Scientist: The target is the chromosome segregation protein SMC from unclassified Spirulinaceae, possibly just one domain of it.

Its sequence is MLHLAQVQKRSATGGIKLELLATQTDASHWAIDKRGVLVADLEALTAVPLLGEGTLILVEIDESGQFSRAEAATDWVLSLVQRASAETQSPRDLLREEEEQIEQWRQELTLQSQDITRRNLEIETRREQIEALEDSLKLEKEKLEVLEMSLQQEKAELAQHPQDGNE

The starting minibinder is SLIRNMLRIIRRILREARGDPEIQREARRLRDILIREGGRMSRDRLLTIAIEILMLLQEVRERQ

Predicted complex (target, then binder):
């Protein structure tokens, strides 16, 4: 029987825990069947290139309950989605669906535009505040430079004319 | 395109199961998840949701 399963995590003892998601009941039907399965034998699973947590695989379980083979489920699921999406489409249904999709995109774009506008206003406000602080810092730097020059001049004058009073 | 095809299937489910509030609620739940988070989901998470959608479609067809 063919099953769709998802890798949960590796056991500390080397097995892989799978959650079964669906079991094929005939050529075109699948039944939901969620249960945990511990797989001790990894030989059948070596054909799947990435067995990380969350990976979807198709597994074949024989009548004795043993895994006989495994493969990645990605392309199979994609083909099922494409077929199901296409099976009921008339030109009128396709047009209606495209109109609904366009309206949903318009609504999402409007929300994103409003958010971007708000964030741009916040950025502009912060930019103006930074510029004002930069201008203020330049003025204070200039004041400190003038004061420093005045102190150096006064220090030089004291070295030439030692002060005899304290004032 | 995967998310677009998934949403197409959900819209079919909503259209065909108008008289079944349990299926309507589940289909809207899956739709809202895809709209809100679909662009940020891992591919494996998207495929898991795709399976849930396909099984819901099968349930709709069997009840009719």
């Amino acid at each position: 029987m063919l099953h769709l399963a998802q890798v949960q995590k590796r056991s500390a003892t080397g097995g892989i825990k799978l959650e079964l998601l669906a079991t094929q009941t005939d050529a075109s039907h699948w039944a939901i069947d969620k249960r945990g399965v511990l797989v001790a034998d990894l030989e059948a699973l070596t054909a799947v290139p990435l067995l990380g947590e969350g990976t979807l695989i198709l597994v074949e379980i024989d009548e004795s309950g043993q895994f006989s083979r495994a493969e990645a489920a990605t392309d199979w699921v994609l083909s099922l989605v494409q077929r199901a999406s296409a099976e009921t489409q008339s030109p009128r249904d396709l047009l209606r669906e495209e109109e609904e999709q366009i309206e949903q995109w318009r609504q999402e774009l409007t929300l994103q535009s409003q958010d971007i506008t708000r964030r741009n206003l916040e950025i502009e406000t912060r930019r103006e505040q930074i510029e004002a602080l930069e201008d203020s810092l330049k003025l204070e730097k200039e004041k400190l430079e003038v004061l420093e020059m005045s102190l150096q001049q006064e220090k030089a004058e004291l070295a030439q004319h030692p002060q005899d009073g304290n004032e | 395109s995967l998310i677009r095809n998934m949403l197409r299937i959900i819209r079919r489910i909503l259209r065909e199961a108008r008289g079944d509030p349990e299926i309507q609620r589940e289909a809207r739940r899956l739709r809202d998840i895809l709209i809100r988070e679909g662009g940020r989901m891992s591919r494996d998470r998207l495929l898991t949701i795709a399976i849930e959608i396909l099984m819901l479609l099968q349930e709709v067809r069997e009840r009719q």

Colleague: All structures and binding outcomes here are computed predictions, not laboratory measurements.

Scientist: What happens with M6W? The binder's Met6, in helix 1, only grazes the target's Val81.

Colleague: The modelled interface deteriorates sharply, and the mutant has no reliable placement on the target. Tryptophan's large, rigid ring probably cannot fit where flexible methionine does.

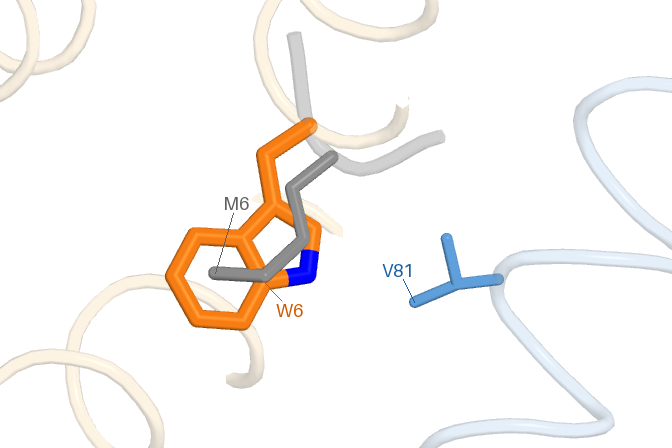
M6W beside the target's Val81, with the old side chain gray, the new one orange and target residues blue. These views use one predicted model apiece and draw its polar contacts as dashes; the text follows the consensus of the predictions, so the two can differ.

Scientist: And L47W? Leu47, in binder helix 3, lies against the target's Leu56, Thr74, Val77 and Leu78.

Colleague: That is a poorer predicted binder, again with an uncertain position. Leucine is already well surrounded in this mostly nonpolar patch, so tryptophan may simply be too big.

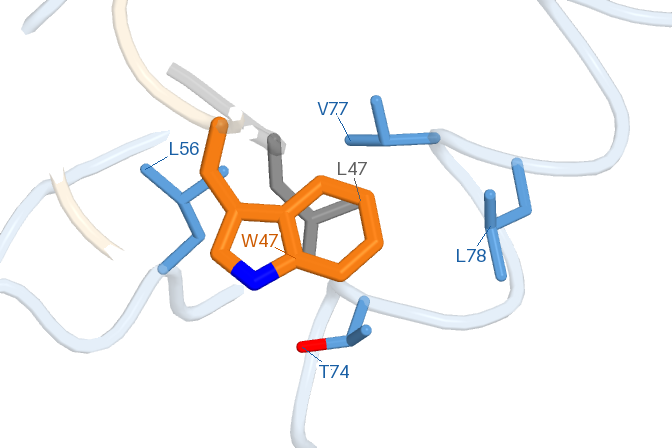
L47W with the target's Leu56, Thr74, Val77 and Leu78.

Scientist: Arg61, near the end of helix 3, forms a salt bridge with the target's Glu87. What does R61K do?

Colleague: Predicted binding is about the same. Lysine keeps the bridge, suggesting that either positive side chain serves. The starting design remains the running best.

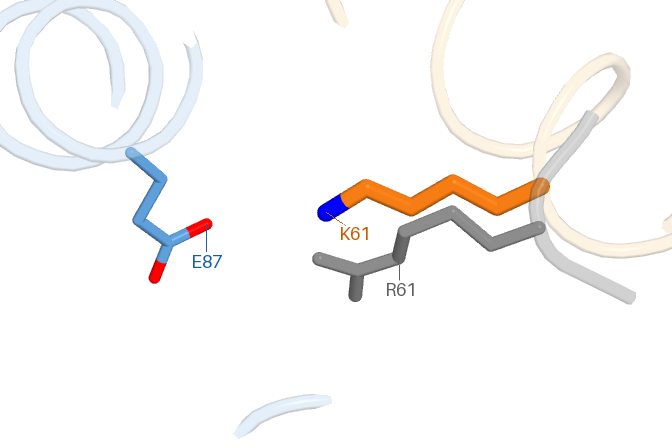
R61K with the target's Glu87.

Scientist: How about M55I? Met55, in helix 3, rests on Trp30 and Ile32 in a target strand.

Colleague: The modelled interface improves, making this the running best. Ile55 keeps those neighbours and adds the target's Ala31. Elsewhere, binder Glu52 gains a salt bridge to target Lys34, and the backbone of binder Asp44 a hydrogen bond to target Gln6, although binder Leu47 loses some packing. A branched, less flexible side chain may seat the helix better against the strand.

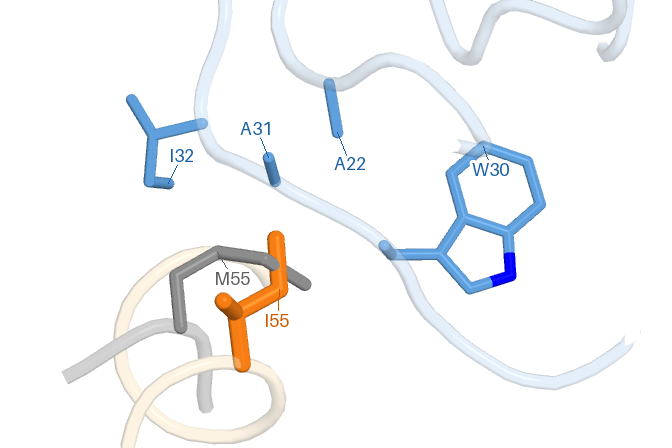
M55I with the target's Ala22, Trp30, Ala31 and Ile32.

Scientist: With Ile55 in place, what about R45V? Arg45 is in helix 3 but makes no lasting contact with the target.

Colleague: There is no real difference in predicted binding. Valine doesn't engage the target either, and a few contacts lost elsewhere have little apparent cost. Arg45 stays.

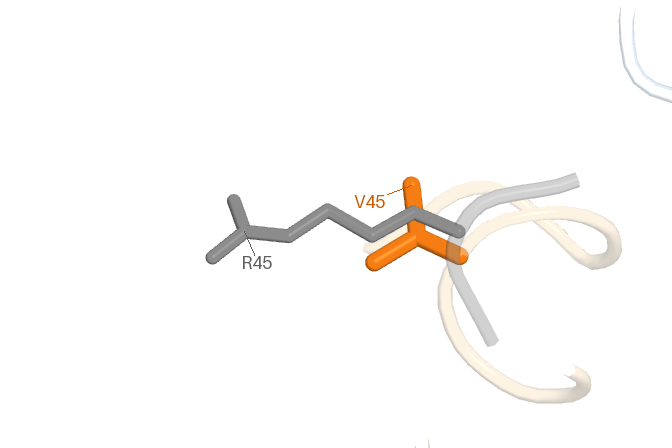
R45V, with no target residue near enough to draw.

Scientist: Suppose M6W is made on this running best, where Met6 still just brushes the target's Val81?

Colleague: It is a far poorer predicted binder, with no dependable binding arrangement. Getting the same result in both backgrounds suggests that the bulk is the problem. A residue with little target contact is not necessarily free to grow.

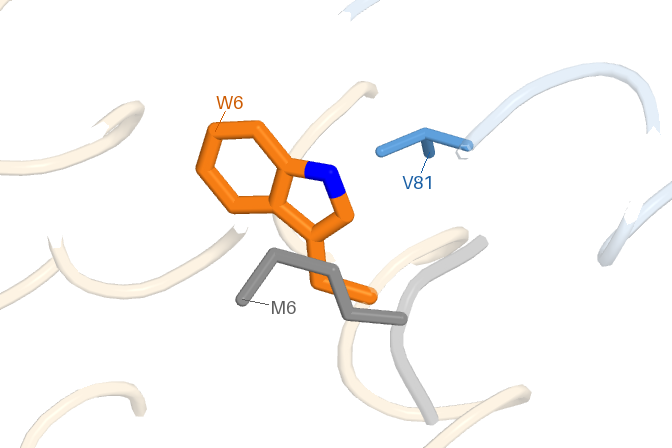
M6W in the Ile55 design, with the target's Val81.

Scientist: Arg12, in helix 1, has a salt bridge to the target's Glu87 and leans on its Thr88. How does R12Y fare?

Colleague: It gives a better predicted binder and is carried forward. Tyr12 gives up the bridge but stays against Thr88, while binder Arg8 gains contact with target Gln89 and Asp93, and binder Arg4 with target Glu97. A flat ring may cover threonine better than a mobile arginine does, and exposed salt bridges often contribute little because water competes for both charges.

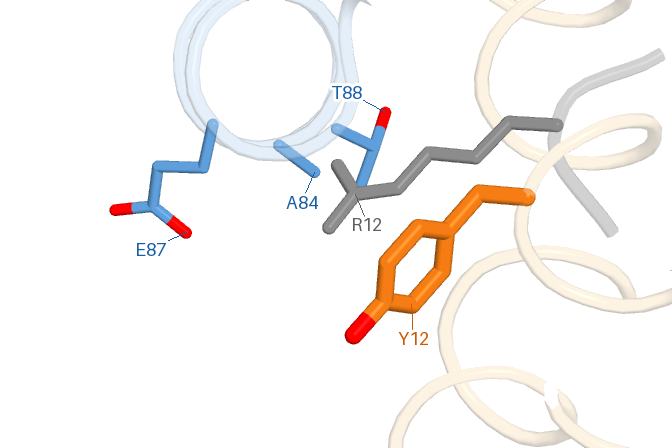
R12Y with the target's Ala84, Glu87 and Thr88.

Scientist: What of N5E? Asn5, in helix 1, touches the target's Ser85 and hydrogen-bonds to it.

Colleague: The modelled interface holds about level. Glu5 loses the hydrogen bond but still touches Ser85 and reaches the target's Gln82, so that bond looks dispensable. The running best keeps asparagine.

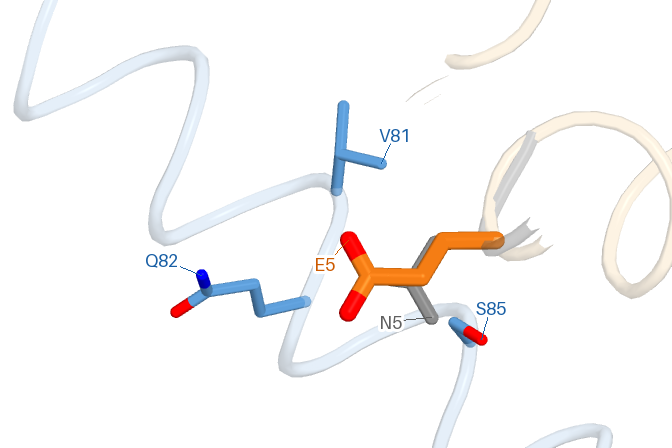
N5E with the target's Val81, Gln82 and Ser85.

Scientist: Back at position 55, isoleucine covers the target's Trp30, Ala31 and Ile32. What follows from I55A?

Colleague: The modelled interface deteriorates. Alanine makes only a faint contact with Ile32, and the bridge from binder Glu52 to target Lys34 disappears. With isoleucine ahead of both methionine and alanine, the site seems to favor a side chain that is compact yet big enough to reach the strand.

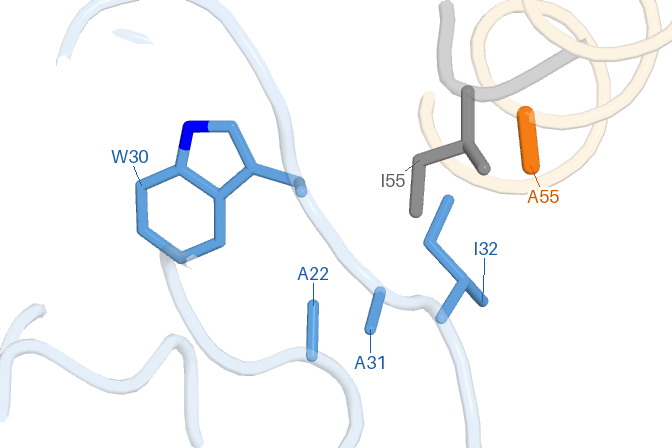
I55A with the target's Ala22, Trp30, Ala31 and Ile32.

Scientist: Ile51, in helix 3, nestles among Leu4, Leu21 and Leu56 of the target's strands. What about I51L?

Colleague: The mutant is a poorer predicted binder. Of those leucines, the new side chain keeps only Leu4. Its size is unchanged, but it branches farther from the backbone, so shape is the likely cause.

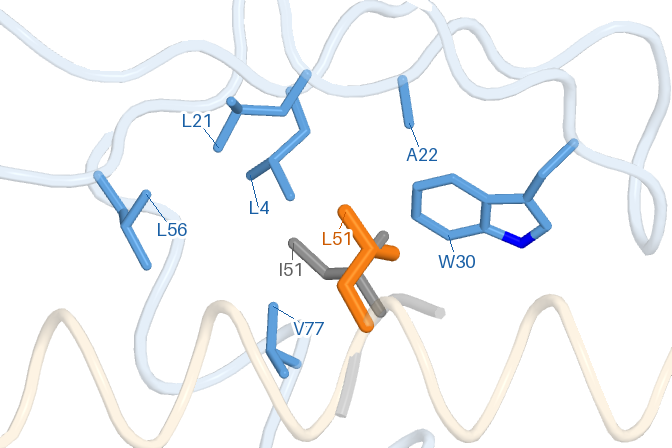
I51L with the target's Leu4, Leu21, Ala22, Trp30, Leu56 and Val77.

Scientist: And I9T? Ile9, in helix 1, sits against Val81, Ala84 and Ser85 on a target helix.

Colleague: Predicted binding hardly moves, and Ile9 is retained. Threonine only skims the target's Ala84, Ser85 and Thr88. The thinner packing might be expected to cost something, but this partly polar surface apparently tolerates a small polar residue.

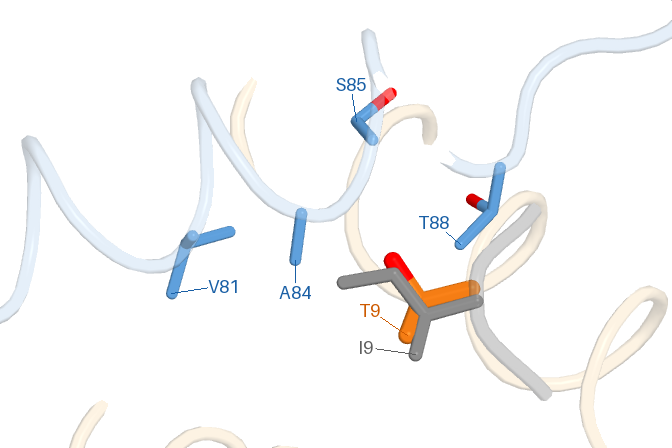
I9T with the target's Val81, Ala84, Ser85 and Thr88.

Scientist: Leu2, at the start of helix 1, contacts the target's Leu78 and Val81. What does L2F bring?

Colleague: A poorer predicted binder. Phenylalanine touches the same residues, so its own contacts don't explain the result. Elsewhere, new salt bridges form, but binder Arg15 loses its hydrogen bond to the backbone of target Thr88, and binder Ile51 leaves target Leu56. The ring may nudge the whole binder.

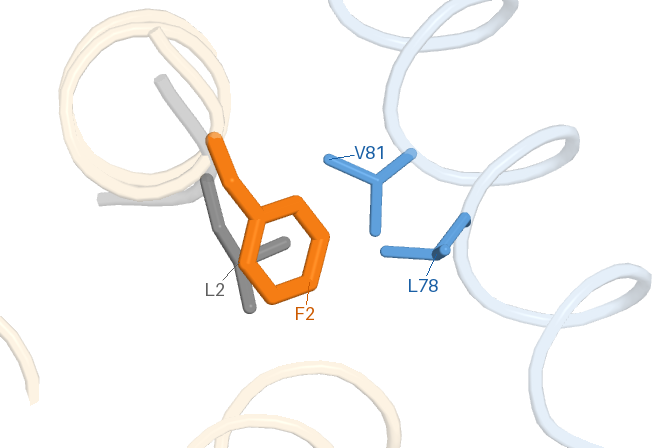
L2F with the target's Leu78 and Val81.

Scientist: Gln58, in helix 3, lies against the target's His29 and hydrogen-bonds to the backbone of its Trp30. What happens with Q58S?

Colleague: Here the modelled interface deteriorates. Serine is left with a glancing contact to Trp30 and no hydrogen bond, while binder Ile55 loses Trp30 and binder Glu52 its salt bridge. Serine is polar too, but probably too short to anchor the helix to this strand.

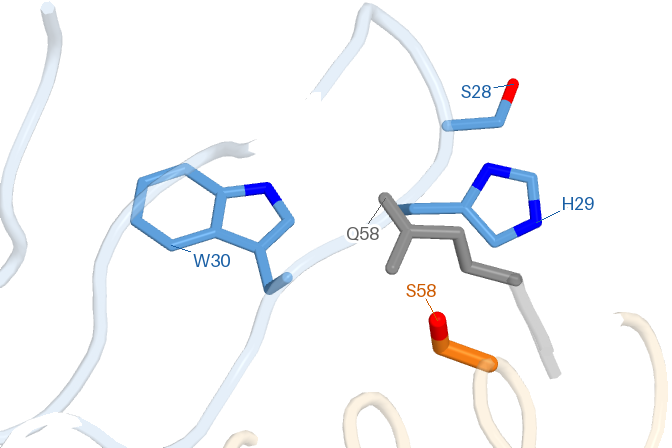
Q58S with the target's Ser28, His29 and Trp30.

Scientist: How does I51V compare, given Ile51's contacts with the target's Leu4, Leu21 and Leu56?

Colleague: The modelled interface improves, and Val51 joins the running best. It keeps Leu4 and Leu21 but loses Leu56, so extra contact is not the explanation. Valine branches next to the backbone, like isoleucine and unlike leucine. The site may prefer that shape with a little less bulk.

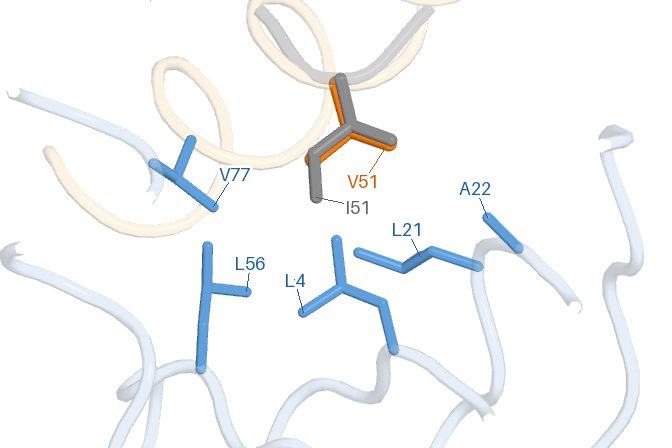
I51V with the target's Leu4, Leu21, Ala22, Leu56 and Val77.

Scientist: What about E52Y? Glu52, in helix 3, makes that salt bridge to the target's Lys34.

Colleague: It is neither a better nor a poorer predicted binder to any clear degree. Tyrosine lies on the target's Ile32 instead, while binder Ile55 loses Trp30. The new packing may roughly offset the losses. Glu52 stays.

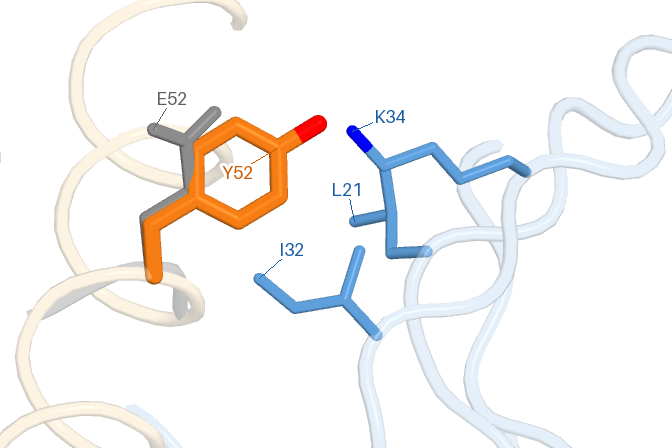
E52Y with the target's Leu21, Ile32 and Lys34.

Scientist: And R45V in the Val51 design, where Arg45 still has no steady partner on the target?

Colleague: The modelled interface is essentially as good as before. Valine stays clear of the target, and binder Thr48 trades a hydrogen bond to target Gln6 for contact with target Leu21. Position 45 seems to matter little, and the change is not kept.

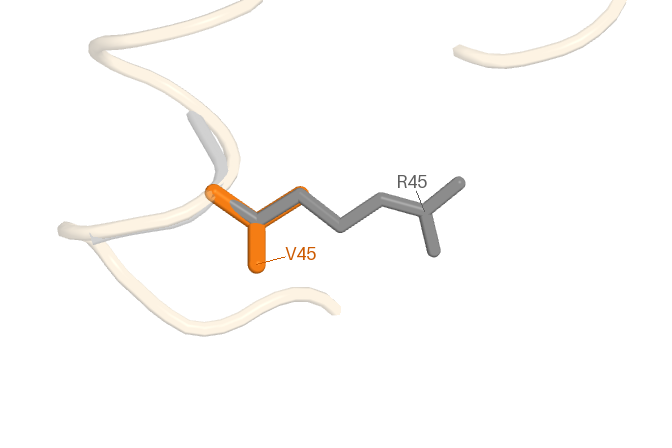
R45V in the Val51 design, with no target residue in range to draw.

Scientist: Leu54, in helix 3, presses against the target's Leu80 and Val81. What comes of L54T?

Colleague: This mutant is a poorer predicted binder. Threonine keeps Leu80 but loses Val81, and despite some new packing elsewhere, hydrogen bonds to the target's Gln6 and Thr88 vanish. A shorter side chain carrying a hydroxyl probably suits this greasy patch less well.

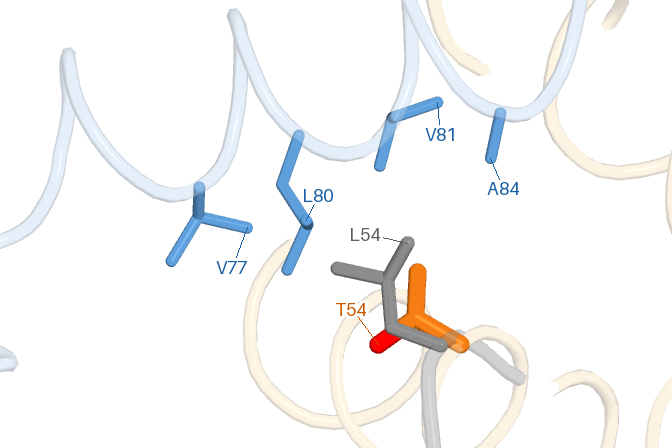
L54T with the target's Val77, Leu80, Val81 and Ala84.

Scientist: Asp44, early in helix 3, touches the target's Gly54, and its backbone hydrogen-bonds to the target's Gln6. What does D44H do?

Colleague: Predicted binding stays much the same. Histidine preserves both contacts, which makes sense because a backbone hydrogen bond needs no particular side chain. The running best keeps Asp44.

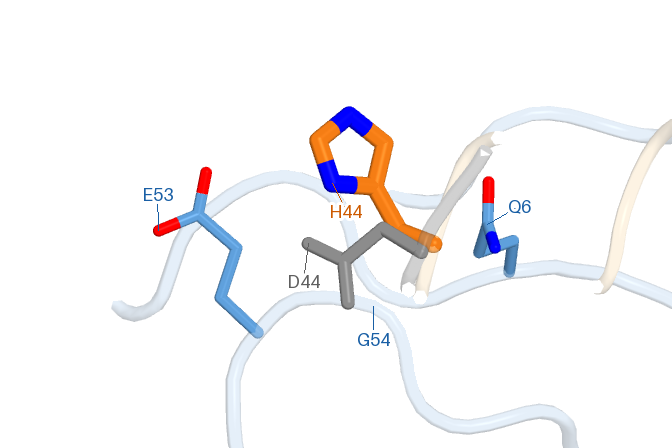
D44H with the target's Gln6, Glu53 and Gly54.

Scientist: And I9W, replacing the isoleucine that rests on the target's Val81, Ala84 and Ser85?

Colleague: The modelled interface deteriorates severely, leaving the binder's placement uncertain. Since the smaller threonine is tolerated, the likely trouble is too little room for tryptophan between the binder and the target helix.

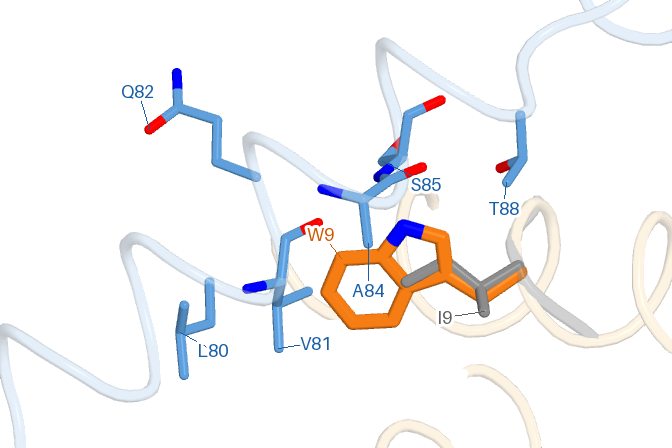
I9W laid onto the earlier design's pose, with the target's Leu80, Val81, Gln82, Ala84, Ser85 and Thr88.

Scientist: Which design comes out best overall?

Colleague: The one carrying R12Y/I51V/M55I. It is a far better predicted binder than the start, and its interface is modelled with confidence.

Its sequence is SLIRNMLRIIRYILREARGDPEIQREARRLRDILIREGGRMSRDRLLTIAVEILILLQEVRERQ

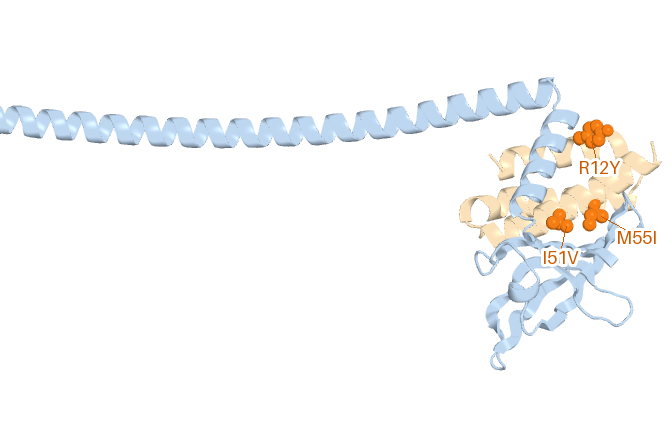
The final complex, with the target pale blue, the binder pale orange and the side chains that differ from the start as orange spheres.

Scientist: So what does this target want from a binder?

Colleague: The predictions favor closely fitted aliphatic side chains along binder helix 3. That means leucine at 47 against the target's Leu56, Thr74 and Leu78, valine at 51 against its Leu4 and Leu21, leucine at 54 against its Leu80 and Val81, and isoleucine at 55 against its Trp30 and Ile32. Position 58 is better served by glutamine, which reaches the Trp30 backbone, than by serine.

On helix 1, they favor leucine at 2, a modestly sized residue at 9, and tyrosine at 12 against the target's Thr88. Binder positions 5, 44, 45, 52 and 61 each tolerate the substitute tried, and the salt bridges from 12 and 52 appear replaceable.

The changes to avoid are tryptophan at 6, 9 or 47, phenylalanine at 2, leucine at 51, and shortening to threonine at 54 or alanine at 55. In these predictions, the right shape against the target's nonpolar surface counts for more than added bulk.